# Side-chain replacements in an antibody Fv against a bacterial glutaredoxin family protein

The target was a bacterial glutaredoxin family protein: MTDKPYTKLTVYSSTWCGDCRVAKKFLEEHGVDYELIEIDKDPAAAELLEAKTGKRGIPYFVLDDERWVRAYIPKQGFDREGMAELLGVEDS

The starting Fv, with its heavy chain (HC) and light chain (LC) each numbered sequentially, was: VH: EVQLQESGPGLVKPSETLSLTCTVSGFSLLPASVSWVRQPPGKGLEWLGVMDPWDRASYNSVFKSRLTISKDNSKNQVSLKLSSVTAADTAVYYCARMYISSGKFNYWGQGTLVTVSS VL: DIVLTQSPDSLAVSLGERATINCRASESLYSKGYNRLHWFQQKPGQPPKLLIYRASNRASGIPDRFSGSGSRTDFTLTISSLQAEDVAVYYCHQALRPPYTFGGGTKVEIK

Computed backbone of the complex, before any changes:
């Protein structure tokens, strides 16, 4: 639980997404490196997200290009506590 | 709304395998740590093991040789198997989402009594 | 494995009086700025309920009469003015490393 079991994080986001801005701020506050994909600017990425998850819900976190994790709770927003646990960061 | 519900046979014969399922709703299992905890009648809480977000199980050393925890993310289920049971394994079995890092939130199922009897 | 030793095993306290429960860990529970010790309340027929997380923080909805203190190996749960609904068994729990053990419990009763 305390060791980081991944090497790469990719964030599926859009430029207009409020929950995604909260997610990015969370990652930056904890010093977590990530690659950013903005699906409103990248149609192929939007298609891949839909193929992998069944819809275009964002933010989505992809770990090591293979583990697709919904980073939001429908109607509640960014899943801050769940992502802190997943990424092994200490959130106050 | 976060919910966890234990299910499985309430009666298990000695020497057989106790098998329980925890079905979750209101959260994704993928980022979650789900623990199994039991409580023999009139006794304290015994932590059995955890399934972490990375599909790694950790077990209480007392039970490690008999205990398997597994999960099926597509069904939102975490399963417990305890082999070679005796009357000492009679207990209420709980599954719980415990936030290991923060400790700030904690969600428990209602528990299910498993009786080991002939 | 980290052993948590609670004392006393049981105590009887008059309504409105202070109840004090101790938990001692076999090794320090302090890591990365936090004590990884939590307190739970369990009433008969119910699952445990979180009271205090990270040694001293009240969980949501927990009355002000519950407080936690201590650090590293020695921790205390205090109920400043015992109410009838506080009759329960109280457990400490460590989340430093697996196995994530519980203390043996302390039964609190009305004197």
């Amino acid at each position: 639980m305390t060791d980081k079991p991944y090497t790469k994080l990719t964030v599926y986001s859009s430029t207009w997404c409020g929950d995604c801005r909260v997610a990015k701020k969370f990652l930056e506050e904890h010093g977590v490196d990530y690659e950013l994909i903005e699906i409103d600017k990248d149609p192929a990425a939007a298609e891949l997200l839909e193929a992998k998850t069944g819809k275009r819900g964002i933010p989505y976190f992809v770990l090591d290009d293979e583990r697709w994790v919904r980073a939001y709770i429908p109607k509640q927003g960014f899943d801050r506590e769940g992502m802190a646990e997943l990424l092994g960061v200490e959130d106050s | 709304e976060v919910q966890l519900q234990e299910s499985g046979p309430g009666l298990v014969k000695p020497s057989e395998t106790l098998s329980l399922t925890c079905t979750v709703s209101g959260f994704s299992l993928l980022p979650a740590s789900v623990s199994w905890v039991r409580q023999p009648p009139g006794k304290g809480l015994e932590w059995l093991g955890v399934m972490d977000p990375w599909d790694r199980a950790s077990y209480n050393s007392v039970f490690k040789s008999r205990l398997t925890i597994s999960k099926d993310n597509s069904k939102n289920q975490v399963s417990l198997k305890l082999s070679s049971v005796t009357a000492a394994d009679t207990a209420v079995y709980y599954c719980a989402r415990m936030y290991i890092s923060s400790g700030k939130f904690n969600y428990w199922g209602q528990g299910t009594l498993v009786t080991v009897s002939s | 494995d980290i052993v948590l030793t609670q004392s006393p095993d049981s105590l009887a306290v008059s309504l409105g009086e202070r109840a004090t429960i101790n938990c001692r860990a076999s090794e320090s529970l302090y890591s990365k700025g936090y004590n990884r010790l939590h307190w739970f309340q369990q009433k008969p027929g119910q699952p445990p309920k979180l009271l205090i997380y990270r040694a001293s923080n009240r969980a949501s909805g927990i009355p002000d009469r519950f407080s936690g203190s201590g650090s590293r190996t020695d921790f205390t749960l205090t109920i400043s003015s015992l109410q009838a609904e506080d009759v329960a068994v109280y457990y400490c729990h460590q989340a430093l490393r697996p196995p994530y053990t519980f203390g043996g419990g302390t039964k609190v009763e009305i004197k």

All structures and binding effects described here came from prediction rather than measurement.

## 1. HC R56S

With HC R56S present, the binder's hold on the target was predicted to loosen greatly. In CDR-H2, R56 had only grazed target P5, yet the serine variant could not be placed on the target with confidence. So slight a contact did not explain the loss, and the starting design remained the parent sequence.

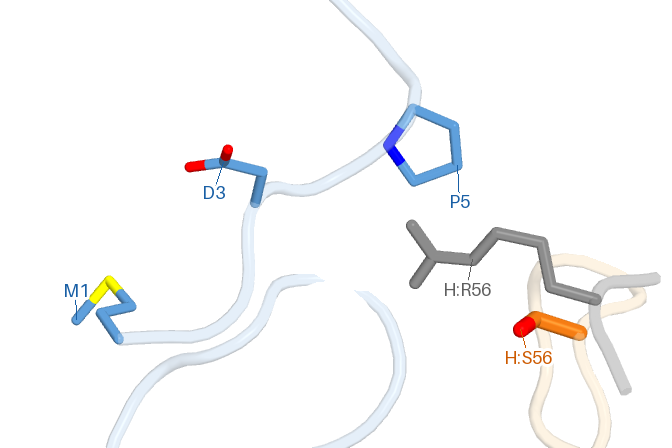
HC R56S is shown near target M1, D3 and P5, with the old side chain in gray, the new one in orange and target residues in blue. These views use one predicted model apiece and draw its polar contacts as dashes; only those that persist from model to model count as bonds in the text.

## 2. LC L96Q

Under LC L96Q, the modelled interaction was essentially undisturbed. Neither leucine nor glutamine at this CDR-L3 position made steady contact with the target, which probably explained the indifference to polarity. The replacement was not retained.

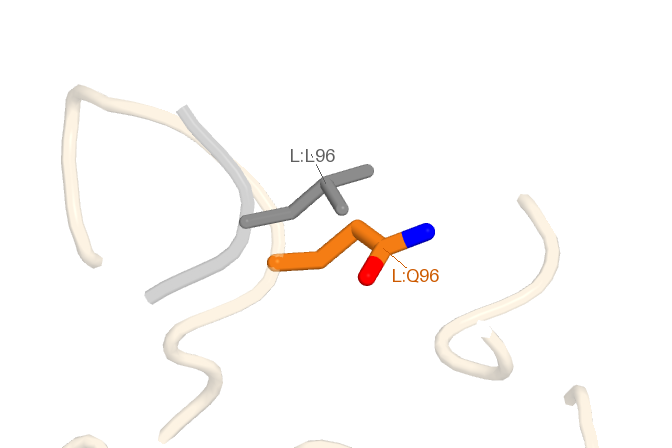
LC L96Q is shown, with no target residue close enough to be drawn.

## 3. HC Y99S and LC R36K

The affinity of the variant combining HC Y99S and LC R36K was estimated to be higher than that of the parent sequence. In CDR-H3, Y99 had rested against E81 of the target helix, and serine kept that contact while adding a hydrogen bond. In CDR-L1, lysine preserved the salt bridge to target E90.

Elsewhere, HC S102 gained a hydrogen bond to target E81 and HC P53 met E85, while HC P31 left V69 and HC S101 lost its hydrogen bond to E90. Small hydroxyl donors may have suited the acidic helix, but neither replacement could be credited alone. Both were carried forward.

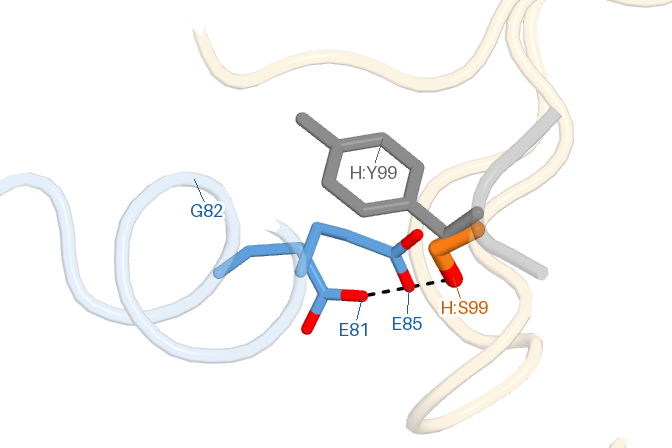
HC Y99S is shown near target E81, G82 and E85.

## 4. HC W54V

For HC W54V, predicted affinity worsened sharply. The CDR-H2 tryptophan had lain against target P5, Y6, L63, R67 and L86 and had hydrogen-bonded to the L86 backbone. Valine reached only P5, and HC S99 also lost its packing against target E81. A small aliphatic side chain apparently could replace neither the broad indole surface nor its hydrogen-bond donor, so tryptophan stayed.

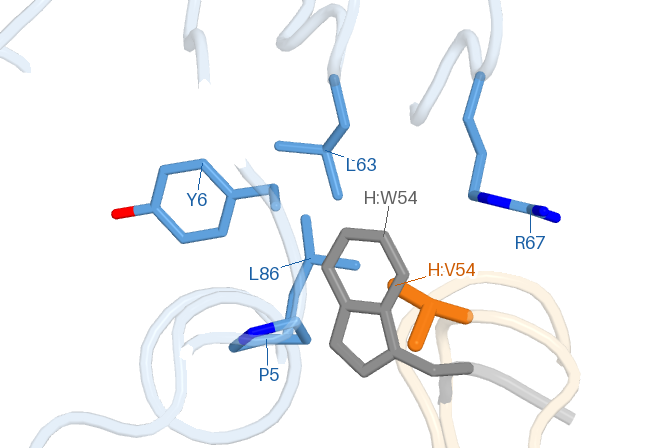
HC W54V is shown near target P5, Y6, L63, R67 and L86.

## 5. HC S102K

Against the parent sequence, HC S102K lost on predicted binding. The CDR-H3 serine had hydrogen-bonded to target E81, whereas lysine merely brushed D91 and S92. HC S99 also lost its contacts with E81, and HC W54 its packing against target R67. Although a positive charge might seem suited to this acidic surface, the longer side chain appeared to disrupt a close polar fit, and it was discarded.

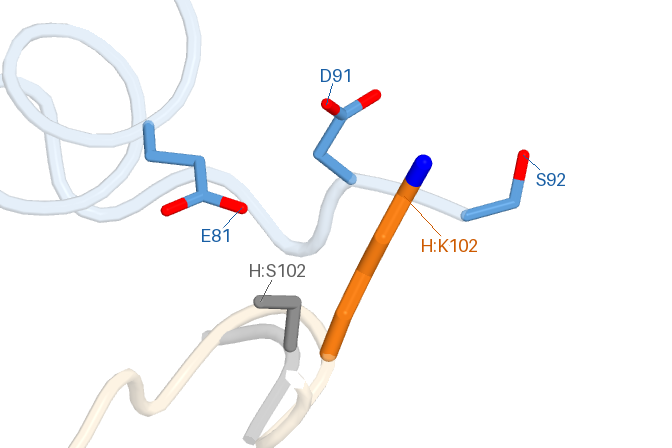
HC S102K is shown near target E81, D91 and S92.

## 6. HC S102R and LC K32Y

Together, HC S102R and LC K32Y were expected to leave the binder holding the target far less tightly. The original residues had supplied a hydrogen bond to target E81 and packing against E90, respectively, and the variant yielded no reliable bound structure. The result agreed with a long basic residue fitting poorly at HC 102, but removing the LC lysine beside an acidic residue could also have contributed. Neither replacement was kept.

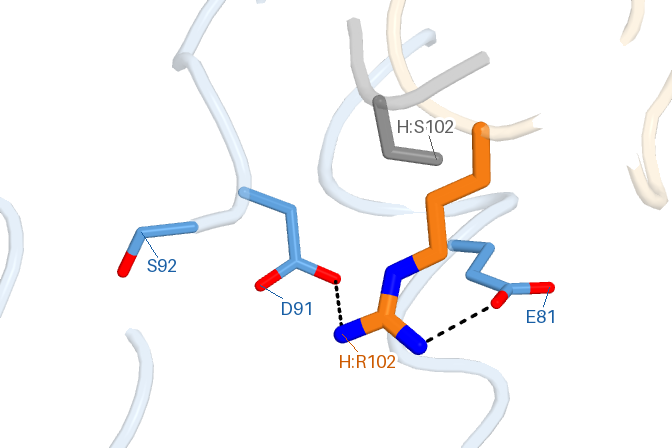
HC S102R is shown near target E81, D91 and S92.

## 7. HC A32F

Once HC A32F was introduced, the binder's hold was predicted to tighten. The CDR-H1 alanine had made no steady contact, whereas phenylalanine lay against target E81, G82 and E85. Because glycine has no side chain, G82 plausibly left room for a flat ring on the helix.

The surrounding contacts also shifted. HC R97 formed a salt bridge with target E81, and HC S99 moved its hydrogen bond from E81 to E85, while HC S33 and P53 lost contacts with E85. This variant became the parent sequence.

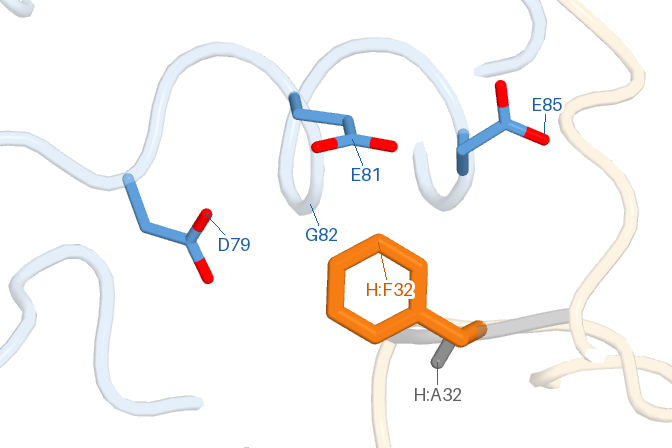
HC A32F is shown near target D79, E81, G82 and E85.

## 8. HC P53Y and LC Y100W

With HC P53Y and LC Y100W, the modelled interaction was severely undermined, and no dependable complex emerged. The CDR-H2 proline had packed against target L86 and hydrogen-bonded through its backbone to R67, while the CDR-L3 tyrosine had no steady contact. A bulky residue in place of proline may have distorted the loop bearing HC W54, although the two effects were not separated. Both replacements were dropped.

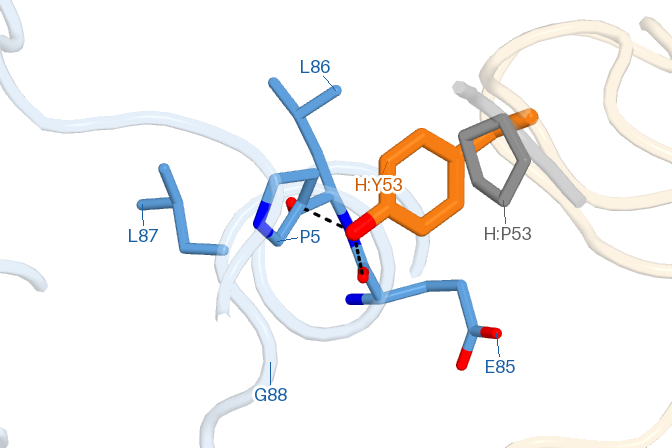
HC P53Y is shown near target P5, E85, L86, L87 and G88.

## 9. HC D52I and LC L96S

The variant carrying HC D52I and LC L96S was estimated to have far lower affinity than the parent sequence. D52 in CDR-H2 had touched target M1, L96 had no steady partner, and the new binder could not be positioned confidently. Since LC 96 had already tolerated glutamine, suspicion fell on the loss of aspartate, which can stabilize loop turns, but this was not tested alone. The pair was set aside.

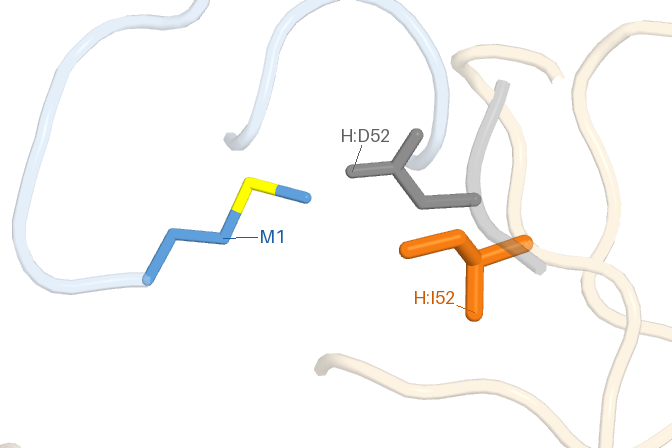
HC D52I is shown near target M1.

## 10. LC Y34N

For LC Y34N, predicted affinity was maintained. The CDR-L1 tyrosine had packed against target E90, and asparagine hydrogen-bonded to it instead, while HC S101 gained packing against target E85. One kind of contact seemingly compensated for the other, and the parent sequence kept its tyrosine.

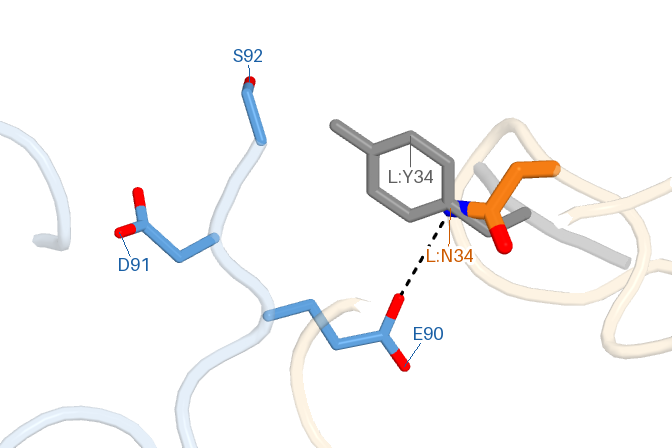
LC Y34N is shown near target E90, D91 and S92.

## 11. HC V50F

Compared with the parent sequence, HC V50F was predicted to give weaker binding and was not adopted. Neither residue at this CDR-H2 position touched the target steadily, so the contacts offered no explanation. The larger ring may have crowded neighbouring residues within the antibody.

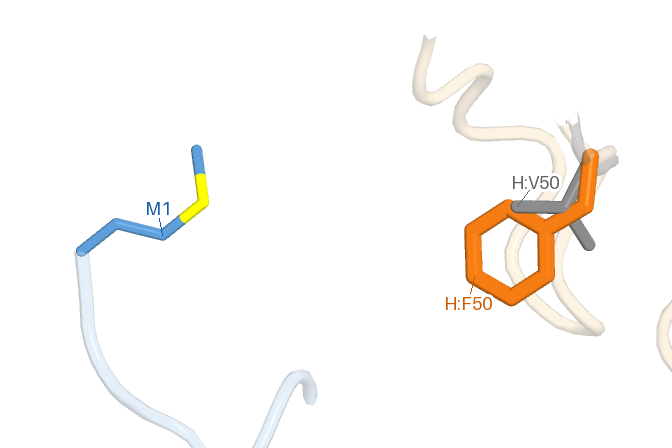
HC V50F is shown near target M1.

## 12. HC P31V

HC P31V was expected to leave the binder holding the target more tightly. Like the proline before it, this CDR-H1 valine packed against target G82 and M83, and the only other change was that HC L30 left target V69. The contacts therefore did not account for the gain, though releasing proline's backbone constraint may have let the loop settle better. Valine entered the parent sequence.

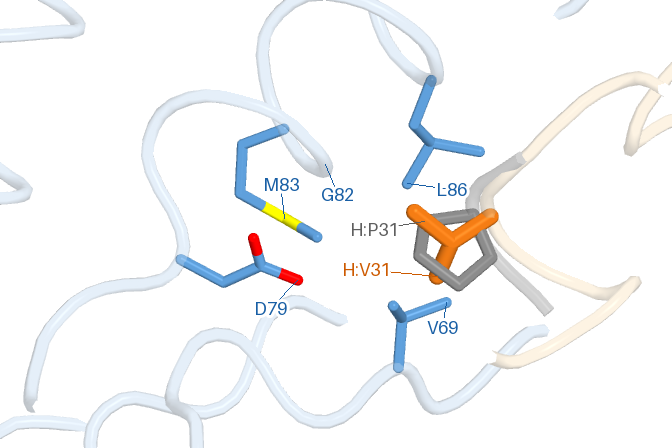
HC P31V is shown near target V69, D79, G82, M83 and L86.

## 13. HC R56V and LC Y100V

With HC R56V and LC Y100V both present, the hold was predicted to loosen markedly. By this stage R56 packed against target M1 and P5, and Y100 skimmed M1, but neither valine made steady contact. HC W54 and S101 lost their hydrogen bonds to the backbone of target L86 and V89, and LC K36 lost packing against E90, although HC S101 gained a hydrogen bond to E85.

The LC replacement may have contributed, but the earlier R56S result also suggested that HC 56 needed arginine's length or charge. Neither valine was retained.

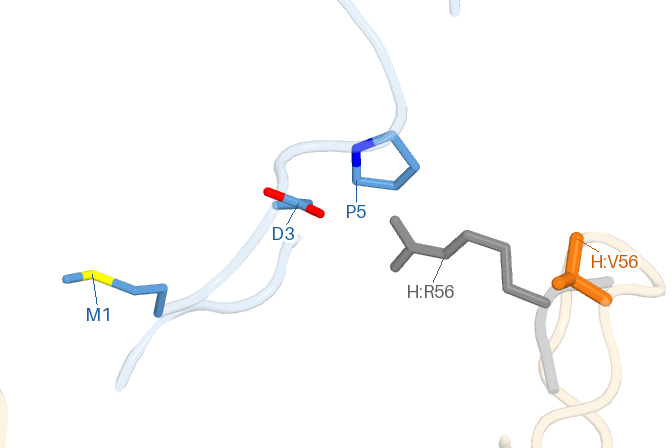
HC R56V is shown near target M1, D3 and P5.

## 14. HC V31L

Under HC V31L, the computed interaction was about as strong as before. Leucine kept the contacts with target G82 and M83 and extended to L86, while HC R56 gained a hydrogen bond to the target D3 backbone. The additions brought no clear benefit, suggesting that either aliphatic residue sufficed on this hydrophobic patch. Valine remained.

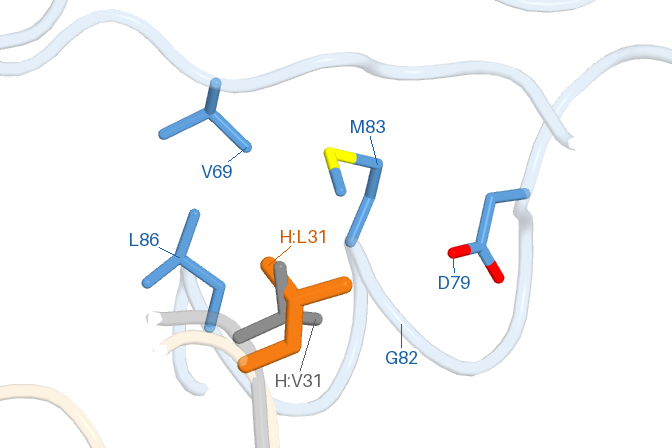
HC V31L is shown near target V69, D79, G82, M83 and L86.

## 15. HC F32L and HC I100V

The affinity of the variant with HC F32L and HC I100V was estimated to be far below that of the parent sequence. Leucine retained target E85 but lost E81 and G82, whereas valine in CDR-H3 preserved the backbone hydrogen bond to E85. HC R56 and S101 also lost packing against target M1 and A84, respectively. Reduced coverage of the helix by HC 32 was the more plausible cause, though it was not isolated, and both replacements were discarded.

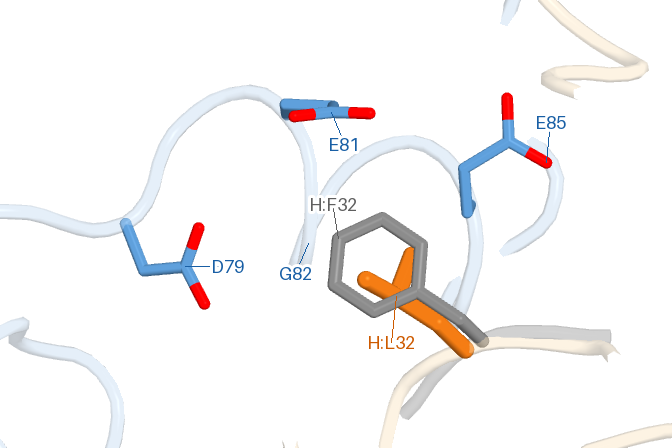
HC F32L is shown near target D79, E81, G82 and E85.

## 16. LC L96Y

For LC L96Y, predicted affinity held steady. Leucine had by now come into marginal contact with target T2, tyrosine found no steady partner, and HC R56 lost its packing against target M1. As with glutamine, the position appeared peripheral, and leucine was kept.

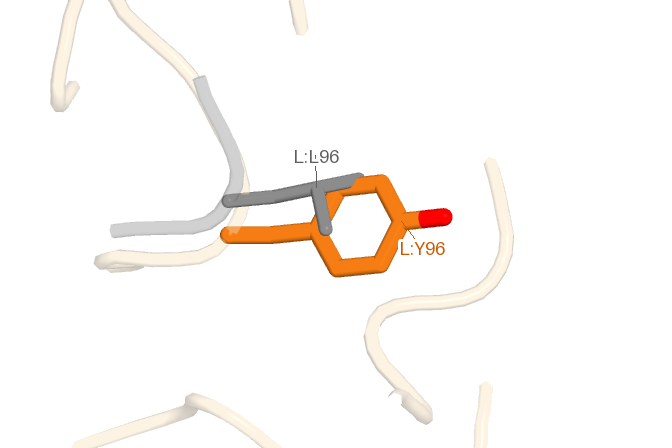
LC L96Y is shown, with no target residue close enough to be drawn.

## 17. HC I100R

Against the parent sequence, HC I100R roughly tied on predicted binding. Arginine kept the backbone hydrogen bond to target E85 but formed no salt bridge. HC S101 exchanged its hydrogen bond to the target V89 backbone for bonds to E85 and the D91 backbone, and HC R56 left M1. Position 100 seemed to act mainly through its backbone, and arginine was not carried forward.

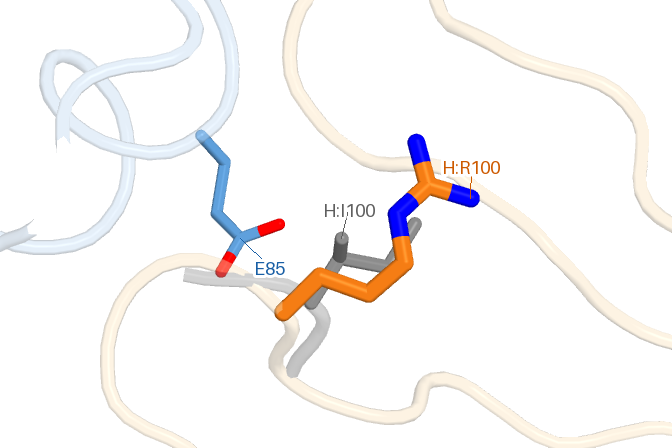
HC I100R is shown near target E85.

## 18. HC I100T

HC I100T was expected to leave the binder holding the target about as tightly as before. Threonine added a side-chain hydrogen bond to target E85 alongside the backbone one, while HC S101 again traded V89 for E85 and D91. The new bonds may simply have offset lost interactions, including those with water. Isoleucine stayed, and the tolerance here pointed further toward HC F32L as the cause of the loss in variant 15.

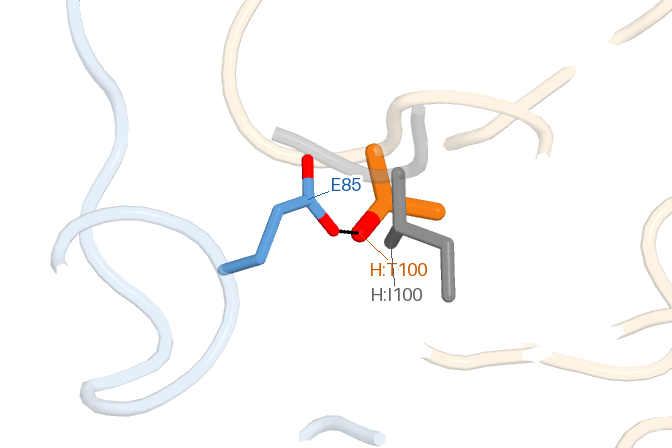
HC I100T is shown near target E85.

## The best design and the preferences of the target

Variant 12 was the best design overall, combining HC P31V, A32F and Y99S with LC R36K. Its modelled interface was confident, and it was predicted to bind far better than the starting design.

Its sequence was: VH: EVQLQESGPGLVKPSETLSLTCTVSGFSLLVFSVSWVRQPPGKGLEWLGVMDPWDRASYNSVFKSRLTISKDNSKNQVSLKLSSVTAADTAVYYCARMSISSGKFNYWGQGTLVTVSS VL: DIVLTQSPDSLAVSLGERATINCRASESLYSKGYNKLHWFQQKPGQPPKLLIYRASNRASGIPDRFSGSGSRTDFTLTISSLQAEDVAVYYCHQALRPPYTFGGGTKVEIK

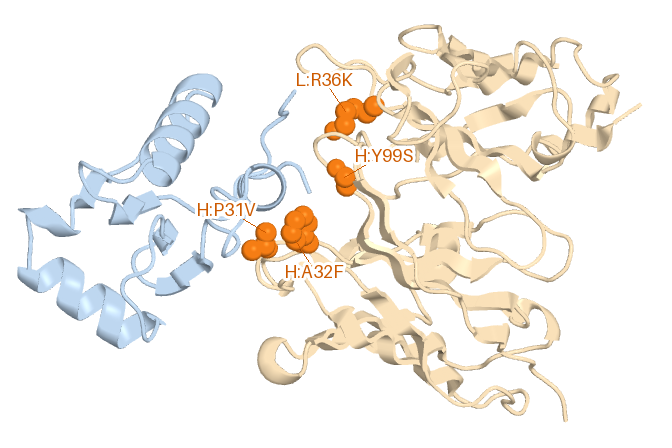
The whole final complex is shown with the target in pale blue, the binder in pale orange and the side chains that differ from the start as orange spheres.

The predictions favored nonpolar cover for the target's E81–L86 helix, with phenylalanine at HC 32 over G82 and valine or leucine at HC 31 against M83. They also favored tryptophan at HC 54, spanning target P5, Y6, L63, R67 and L86. Around it, HC R56 appeared important, and D52 and P53 seemed worth preserving on the weaker evidence of paired replacements.

The target's acidic residues were best served by well-placed polar partners. In the best model, HC R97 paired with E81, LC K36 and R54 paired with E90, and HC S99 and the backbone of HC 100 and 101 hydrogen-bonded to E85. HC 100, LC 34 and LC 96 each accepted other side chains without predicted gain.

The predictions argued against shrinking HC 54 or 56, probably against losing the ring at HC 32, and against a bulky ring at HC 50 or a long basic residue in place of serine at HC 102. On this target, added charge or extra contacts did not by themselves predict tighter binding.